User: My target is an archaeal DUF86 domain-containing protein, and I have a 74-residue minibinder.

Target: MADDTSIDEEGLRRSARSQIIVDTIERSLEKMMFVEANMTNSMEPKDLFQIKREAVAAVAELRYALSILTGKLEI

Starting binder: MEEEVERRLLHIVEELERFVERGHEKGEESGDSDHPDDPDHPYLLPYFEALMREARPELQEIRRELRERRRRRR

Predicted complex (target, then binder):
Amino acid sequence: MADDTSIDEEGLRRSARSQIIVDTIERSLEKMMFVEANMTNSMEPKDLFQIKREAVAAVAELRYALSILTGKLEI
Amino acid sequence: MEEEVERRLLHIVEELERFVERGHEKGEESGDSDHPDDPDHPYLLPYFEALMREARPELQEIRRELRERRRRRR
Repeated sequence: MADDTSIDEEGLRRSARSQIIVDTIERSLEKMMFVEANMTNSMEPKDLFQIKREAVAAVAELRYALSILTGKLEI
Repeated sequence: MEEEVERRLLHIVEELERFVERGHEKGEESGDSDHPDDPDHPYLLPYFEALMREARPELQEIRRELRERRRRRR
């Protein structure tokens, strides 16, 4: 057990990375809930445009979280 | 270790991105006139919402697994 610096620093980085991924997924879920709540009524076209933008943003956030999870994005 | 979580998330993202990409090409129609691809096409949103609704419980489970691994540092 000679790698004491690796144990401390690696554990902290893994924990911070996991927290960022969790927070990002939570944001995406909040956008999805907004889309679901606002699509239950008869809607004007301008409202649908904004809801579509939120849906696209929710998907982009999931891609970001996936990139962190797979290690393709360094943080 | 986290390969199953990774795979589940990838599947969800790919399904949602495929719909986003297929439904609207860039908001600019450049010659493919057989599509009624209007940037303000409201009928695609209910289908998109249904896909998100099916993905939500899996996303919640993934989030929960990631939070539990962080907590179980004993």

Where is the site?

Model: On a largely hydrophobic, helical face of the target, met by the binder's two helices. All structures and binding effects here are computed; no binder has been made or tested.

User: Does the binder bind better with phenylalanine in place of His24?

Model: No, it is predicted to bind about the same. This first-helix histidine has no steady contact. The ring reaches the target's Lys52 and Val56, but binder Met52 loses target Ala55, possibly offsetting that.

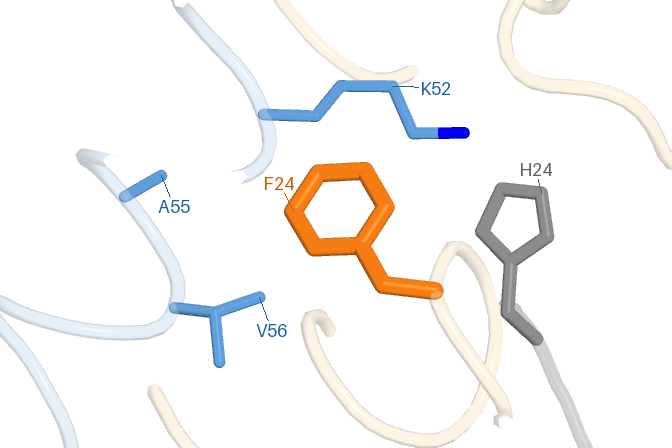
Phenylalanine in place of His24 near target Lys52 and Val56, with the old side chain gray, the new orange and target residues blue. These views use one predicted model apiece and draw its polar contacts as dashes; the text goes by what most predictions agree on, which may be fewer bonds.

User: I'm considering phenylalanine in place of Leu16 and valine in place of Phe48. Worth it?

Model: Probably not; predicted binding falls sharply. From opposite helices, both original residues touch target Val59, and Phe48 also meets Ala55. The variant has no reliable pose, and either change could be responsible.

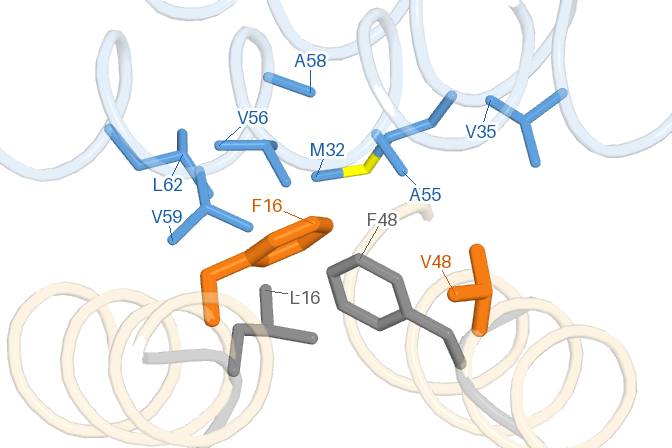
Phe16 and Val48, overlaid on the parent's pose, near target Ala55 and Val59.

User: Do aspartate in place of Glu14 and phenylalanine in place of Arg63 reduce affinity?

Model: Yes, greatly, in the prediction. Glu14 only grazes the target's Arg63, while the binder's own Arg63, in the second helix, rests on target Val22. No dependable pose emerges to distinguish their effects.

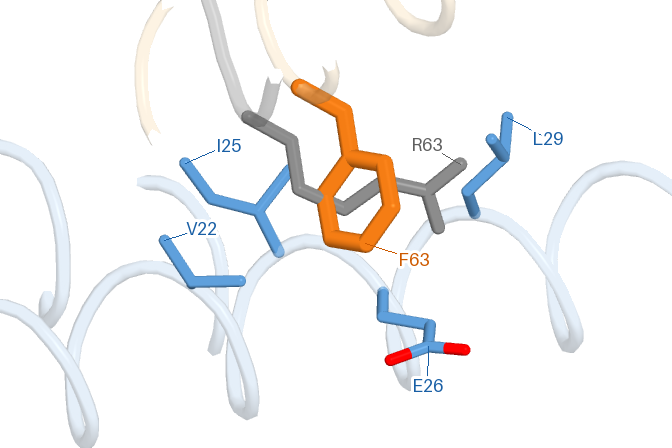
Phenylalanine in place of binder Arg63, near target Val22 and Glu26.

User: Is binding better with aspartate in place of Glu2 and isoleucine in place of Leu16, or not?

Model: Not better; it is modelled as far worse, with an uncertain pose. Glu2 has no steady contact, whereas Leu16 meets target Val59. Isoleucine's branching may fit poorly there, but the changes are not separated.

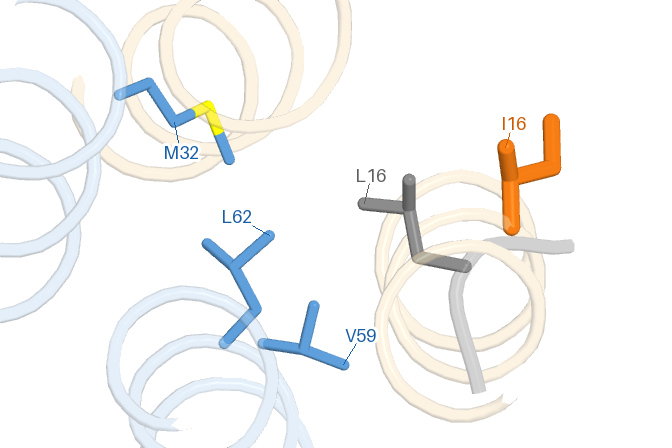
Isoleucine in place of Leu16, overlaid on the parent's pose, near target Val59.

User: Can I order leucine in place of Glu2 without worrying about losing binding?

Model: No, a steep drop is expected, with no trustworthy pose. Glu2, at the start of the first helix, has no lasting hold on the target, so contacts don't explain this. It also makes Glu2 a suspect in the previous variant.

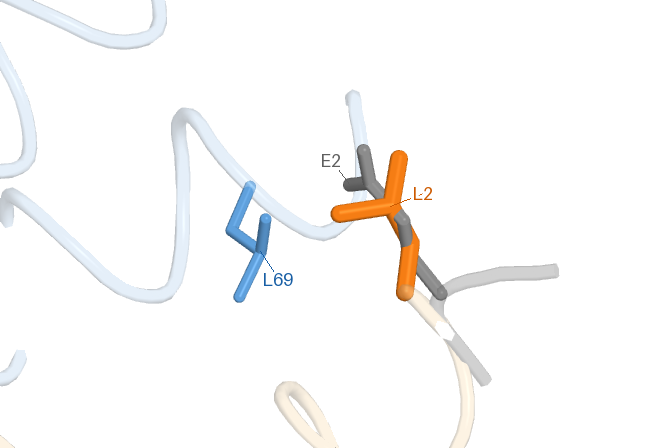
Leucine in place of Glu2, with target Leu69.

User: How does leucine in place of Glu49 compare with the parent sequence?

Model: It matches it closely in predicted affinity. In the second helix, Glu49 touches target Val35, Glu36 and Met39. Leucine removes the like-charge pairing with Glu36 but loses Val35, perhaps an even trade.

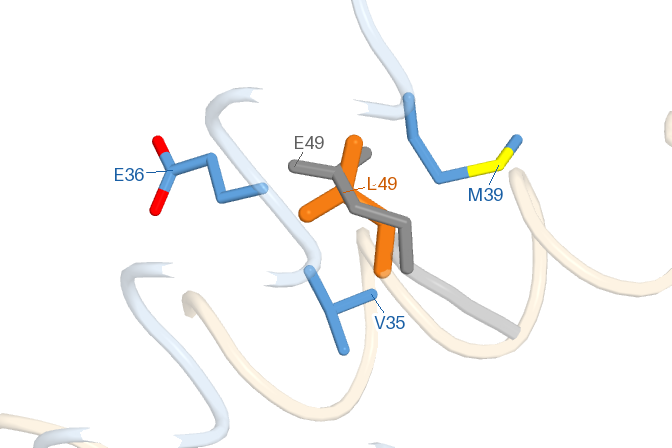
Leucine in place of Glu49, beside target Val35, Glu36 and Met39.

User: Is binding stronger with methionine in place of Leu9 and leucine in place of Glu17?

Model: No, it is predicted to be much weaker, and the pose is unresolved. In the first helix, Leu9 touches target Leu66, while Glu17 touches Val59 and forms a salt bridge with target Arg63. Leucine cannot form that bridge, though methionine may also contribute.

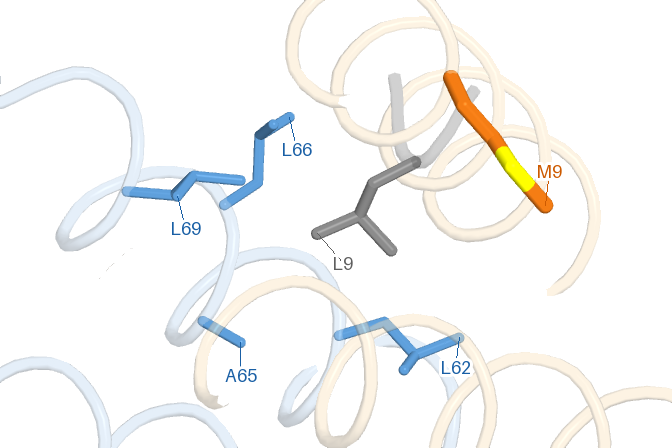
Methionine in place of Leu9, overlaid on the parent's pose, near target Leu66.

User: Is leucine in place of Val13 worth it?

Model: Probably not; binding is predicted to fall. This first-helix valine sits against target Leu62 and Arg63. Leucine adds Val59 and Leu66, but binder Phe48 loses Val59. The extra bulk may disturb neighboring packing despite the added contacts.

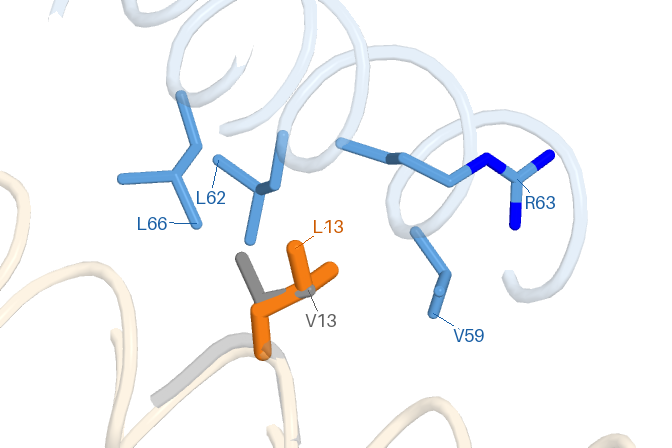
Leucine in place of Val13, among target Val59, Leu62, Arg63 and Leu66.

User: Does isoleucine in place of Val20 reduce affinity?

Model: No, it raises the predicted affinity. From the first helix, valine reaches target Val56, and isoleucine spans both Val56 and Val59. Binder Met52 also gains Val35, while Glu17 loses Val59. The added carbon seems to fill hydrophobic space while keeping valine's branching. This variant becomes the parent sequence.

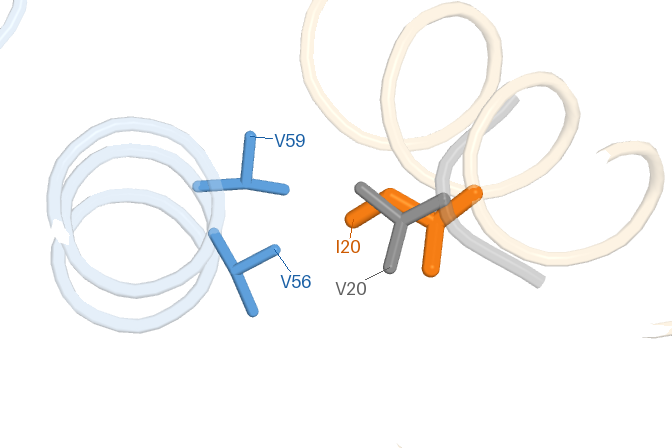
Isoleucine in place of Val20, beside target Val56 and Val59.

User: Is binding better with arginine in place of Pro42, or not?

Model: Not better; the computed loss is large. Pro42, at the start of the second helix, lies against target Leu48. Arginine finds no steady partner, and nearby binder Leu45 loses target Ile51.

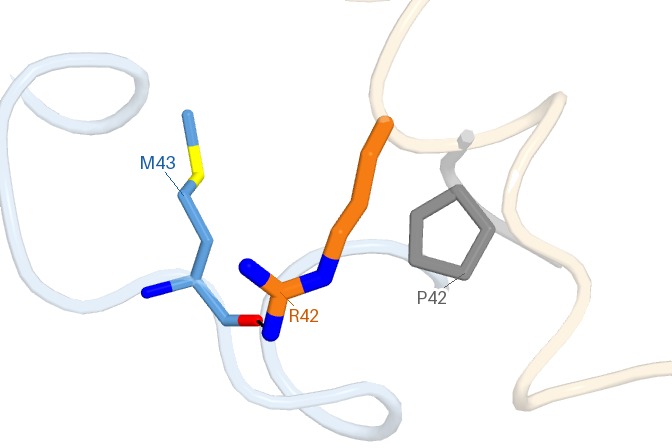
Arginine in place of Pro42, with the parent overlaid on the new pose, near target Met43.

User: Can I order phenylalanine in place of Met52 without losing binding?

Model: Yes, binding is expected to hold steady. This second-helix methionine contacts target Met32, Val35 and Ala55. Phenylalanine keeps them and adds Val59, which binder Phe48 loses, so packing appears merely redistributed. Methionine stays.

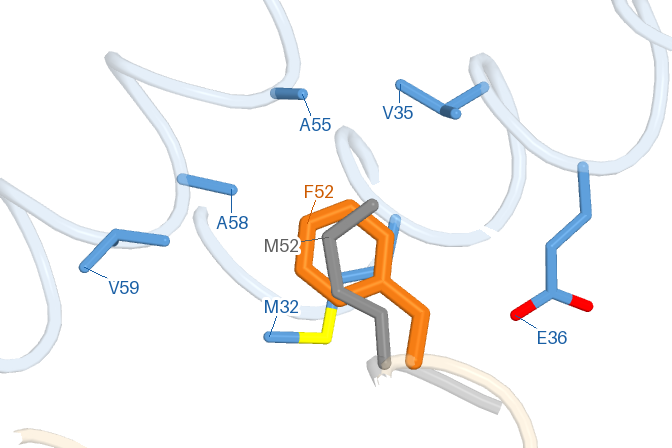
Phenylalanine in place of Met52, among target Met32, Val35, Ala55 and Val59.

User: How does a variant with leucine in place of Glu6 and glutamine in place of Leu16 compare?

Model: It falls far short of the parent sequence in predicted affinity, with no credible pose. Glu6 normally lies against target Leu69 and Thr70. Polar glutamine may suit Val59 poorly, but either change could be the cause.

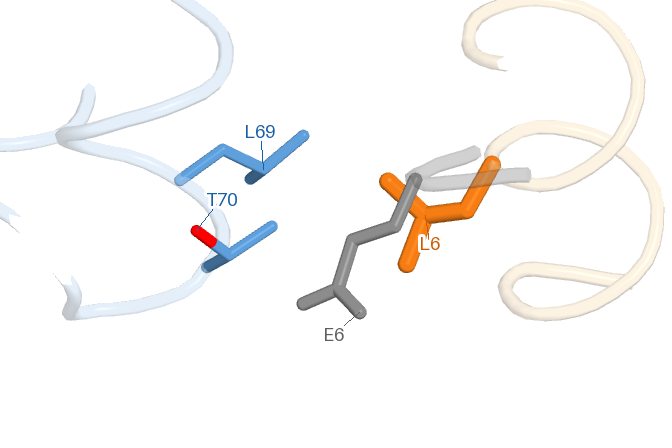
Leucine in place of Glu6, overlaid on the parent's pose, near target Leu69 and Thr70.

User: Does it bind better with glutamate in place of Arg70 and glutamine in place of Arg74?

Model: Yes, better binding is predicted. Late in the second helix, Arg70 touches target Ser18 and hydrogen-bonds to Gln19. Glutamate instead touches and hydrogen-bonds to Ser15 and Ser18, whose hydroxyls suit a carboxylate. Position 74, in the tail, has no steady contact either way, so Glu70 is the likelier cause, though it is not isolated. Both changes join the parent sequence.

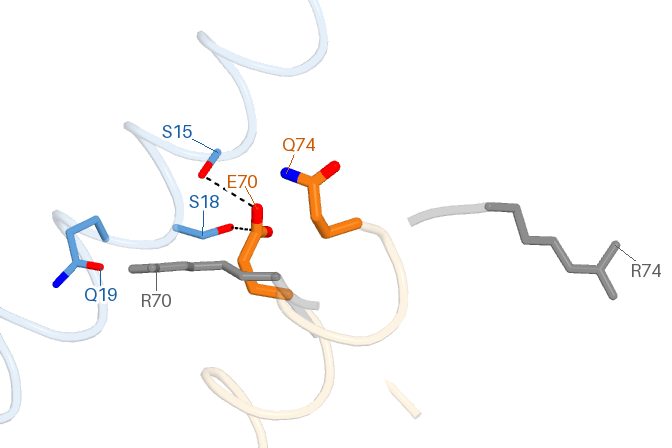
Glu70 and Gln74 in place of arginines, with target Ser15, Ser18 and Gln19.

User: What about valine in place of Leu9 with phenylalanine in place of Leu59? Worth it?

Model: Probably not; predicted binding drops heavily. Valine still touches target Leu66. In the second helix, phenylalanine keeps leucine's contacts with target Leu29, Met32 and Leu62 and adds Ile25. However, the binder shifts, and its Leu45 loses target Ile51 and Lys52.

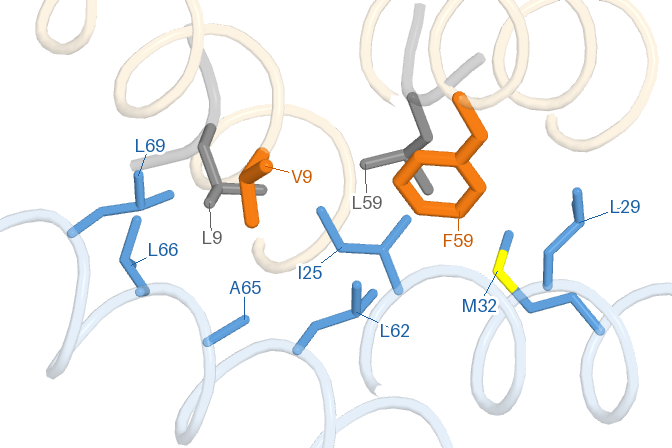
Val9 and Phe59 in place of leucines, near target Ile25, Leu29, Met32 and Leu66.

User: Does tyrosine in place of Met52 reduce affinity?

Model: Yes, it is predicted to. Tyrosine hydrogen-bonds to target Ser28 and touches Met32 and Leu62, but gives up methionine's contacts with Val35 and Ala55. Since phenylalanine is tolerated, the hydroxyl probably draws the ring away from that hydrophobic patch.

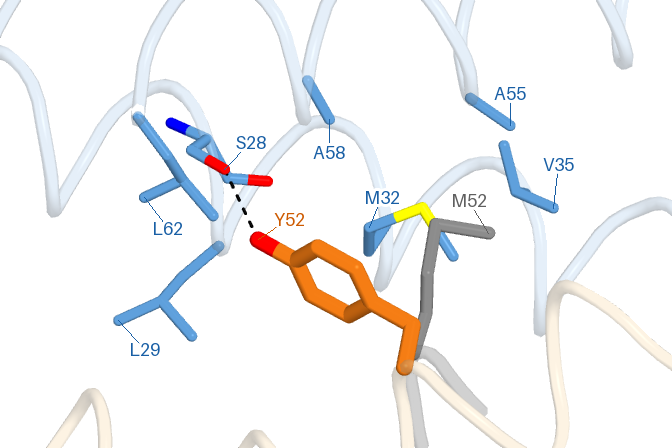
Tyrosine in place of Met52, near target Ser28, Met32 and Val35.

User: Is binding better with phenylalanine in place of Leu59 alone, or not?

Model: Not better; it is modelled as much worse. The ring meets the same target Leu29, Met32 and Leu62, yet the binder shifts again. Its Ile20 loses Val59, and Leu45 loses Ile51 and Lys52. This change suffices for a large loss, probably because the ring is too bulky.

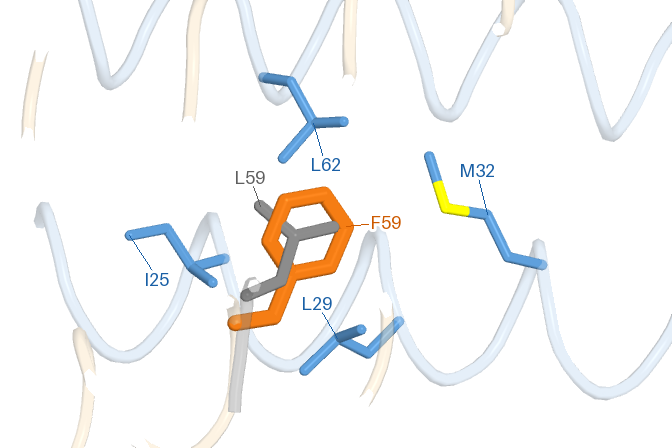
Phenylalanine in place of Leu59, near target Leu29, Met32 and Leu62.

User: On the current parent sequence, can I order arginine in place of Pro42 without losing binding?

Model: No, binding is expected to drop. Arginine again has no steady contact. Proline only brushes target Leu48 here, so its value may lie in shaping the start of the helix.

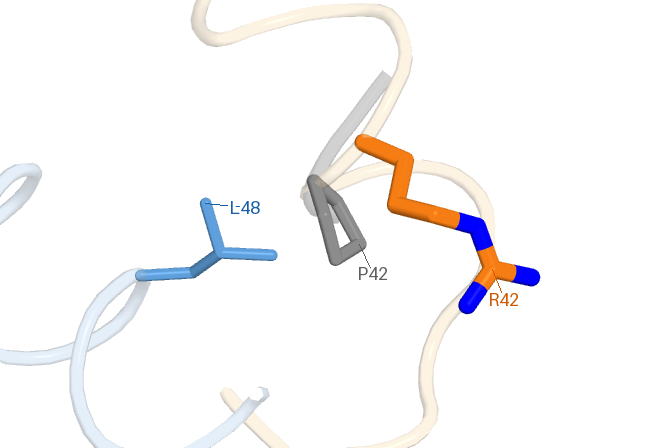
Arginine in place of Pro42, near target Leu48.

User: Which design is best overall, and what does this target want?

Model: The best carries Ile20, Glu70 and Gln74, and is predicted to bind far better than the start, with a confidently modelled interface.

Final binder: MEEEVERRLLHIVEELERFIERGHEKGEESGDSDHPDDPDHPYLLPYFEALMREARPELQEIRRELRERERRRQ

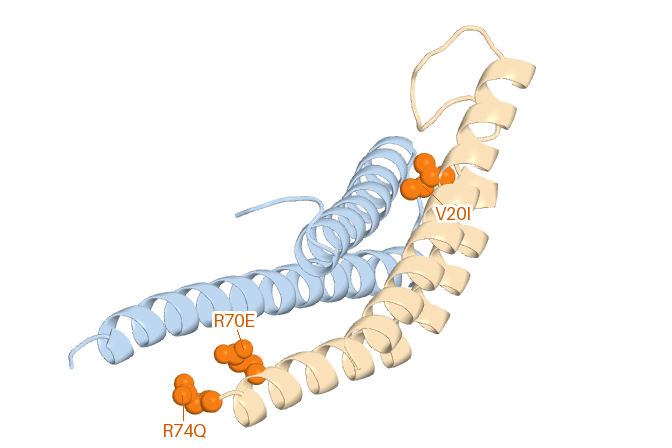
The final complex, with the target pale blue, the binder pale orange and changed side chains as orange spheres.

The predictions favor closely sized hydrophobic side chains on the binder: valine at 13 against target Leu62, isoleucine at 20 across Val56 and Val59, methionine or phenylalanine at 52 against Met32, Val35 and Ala55, and leucine at 59 against Leu29, Met32 and Leu62. Binder Leu9, Leu10, Leu16, Leu45 and Phe48 complete this core, though none is varied alone.

Around it, the favored design has salt bridges from binder Glu17, Arg56 and Arg67 to target Arg63, Glu36 and Glu26, respectively, and Glu70 facing the target's serines.

The predictions argue against leucine at binder position 13, tyrosine at 52 and phenylalanine at 59. They also favor keeping Glu2 and Pro42, although neither has much contact with the target.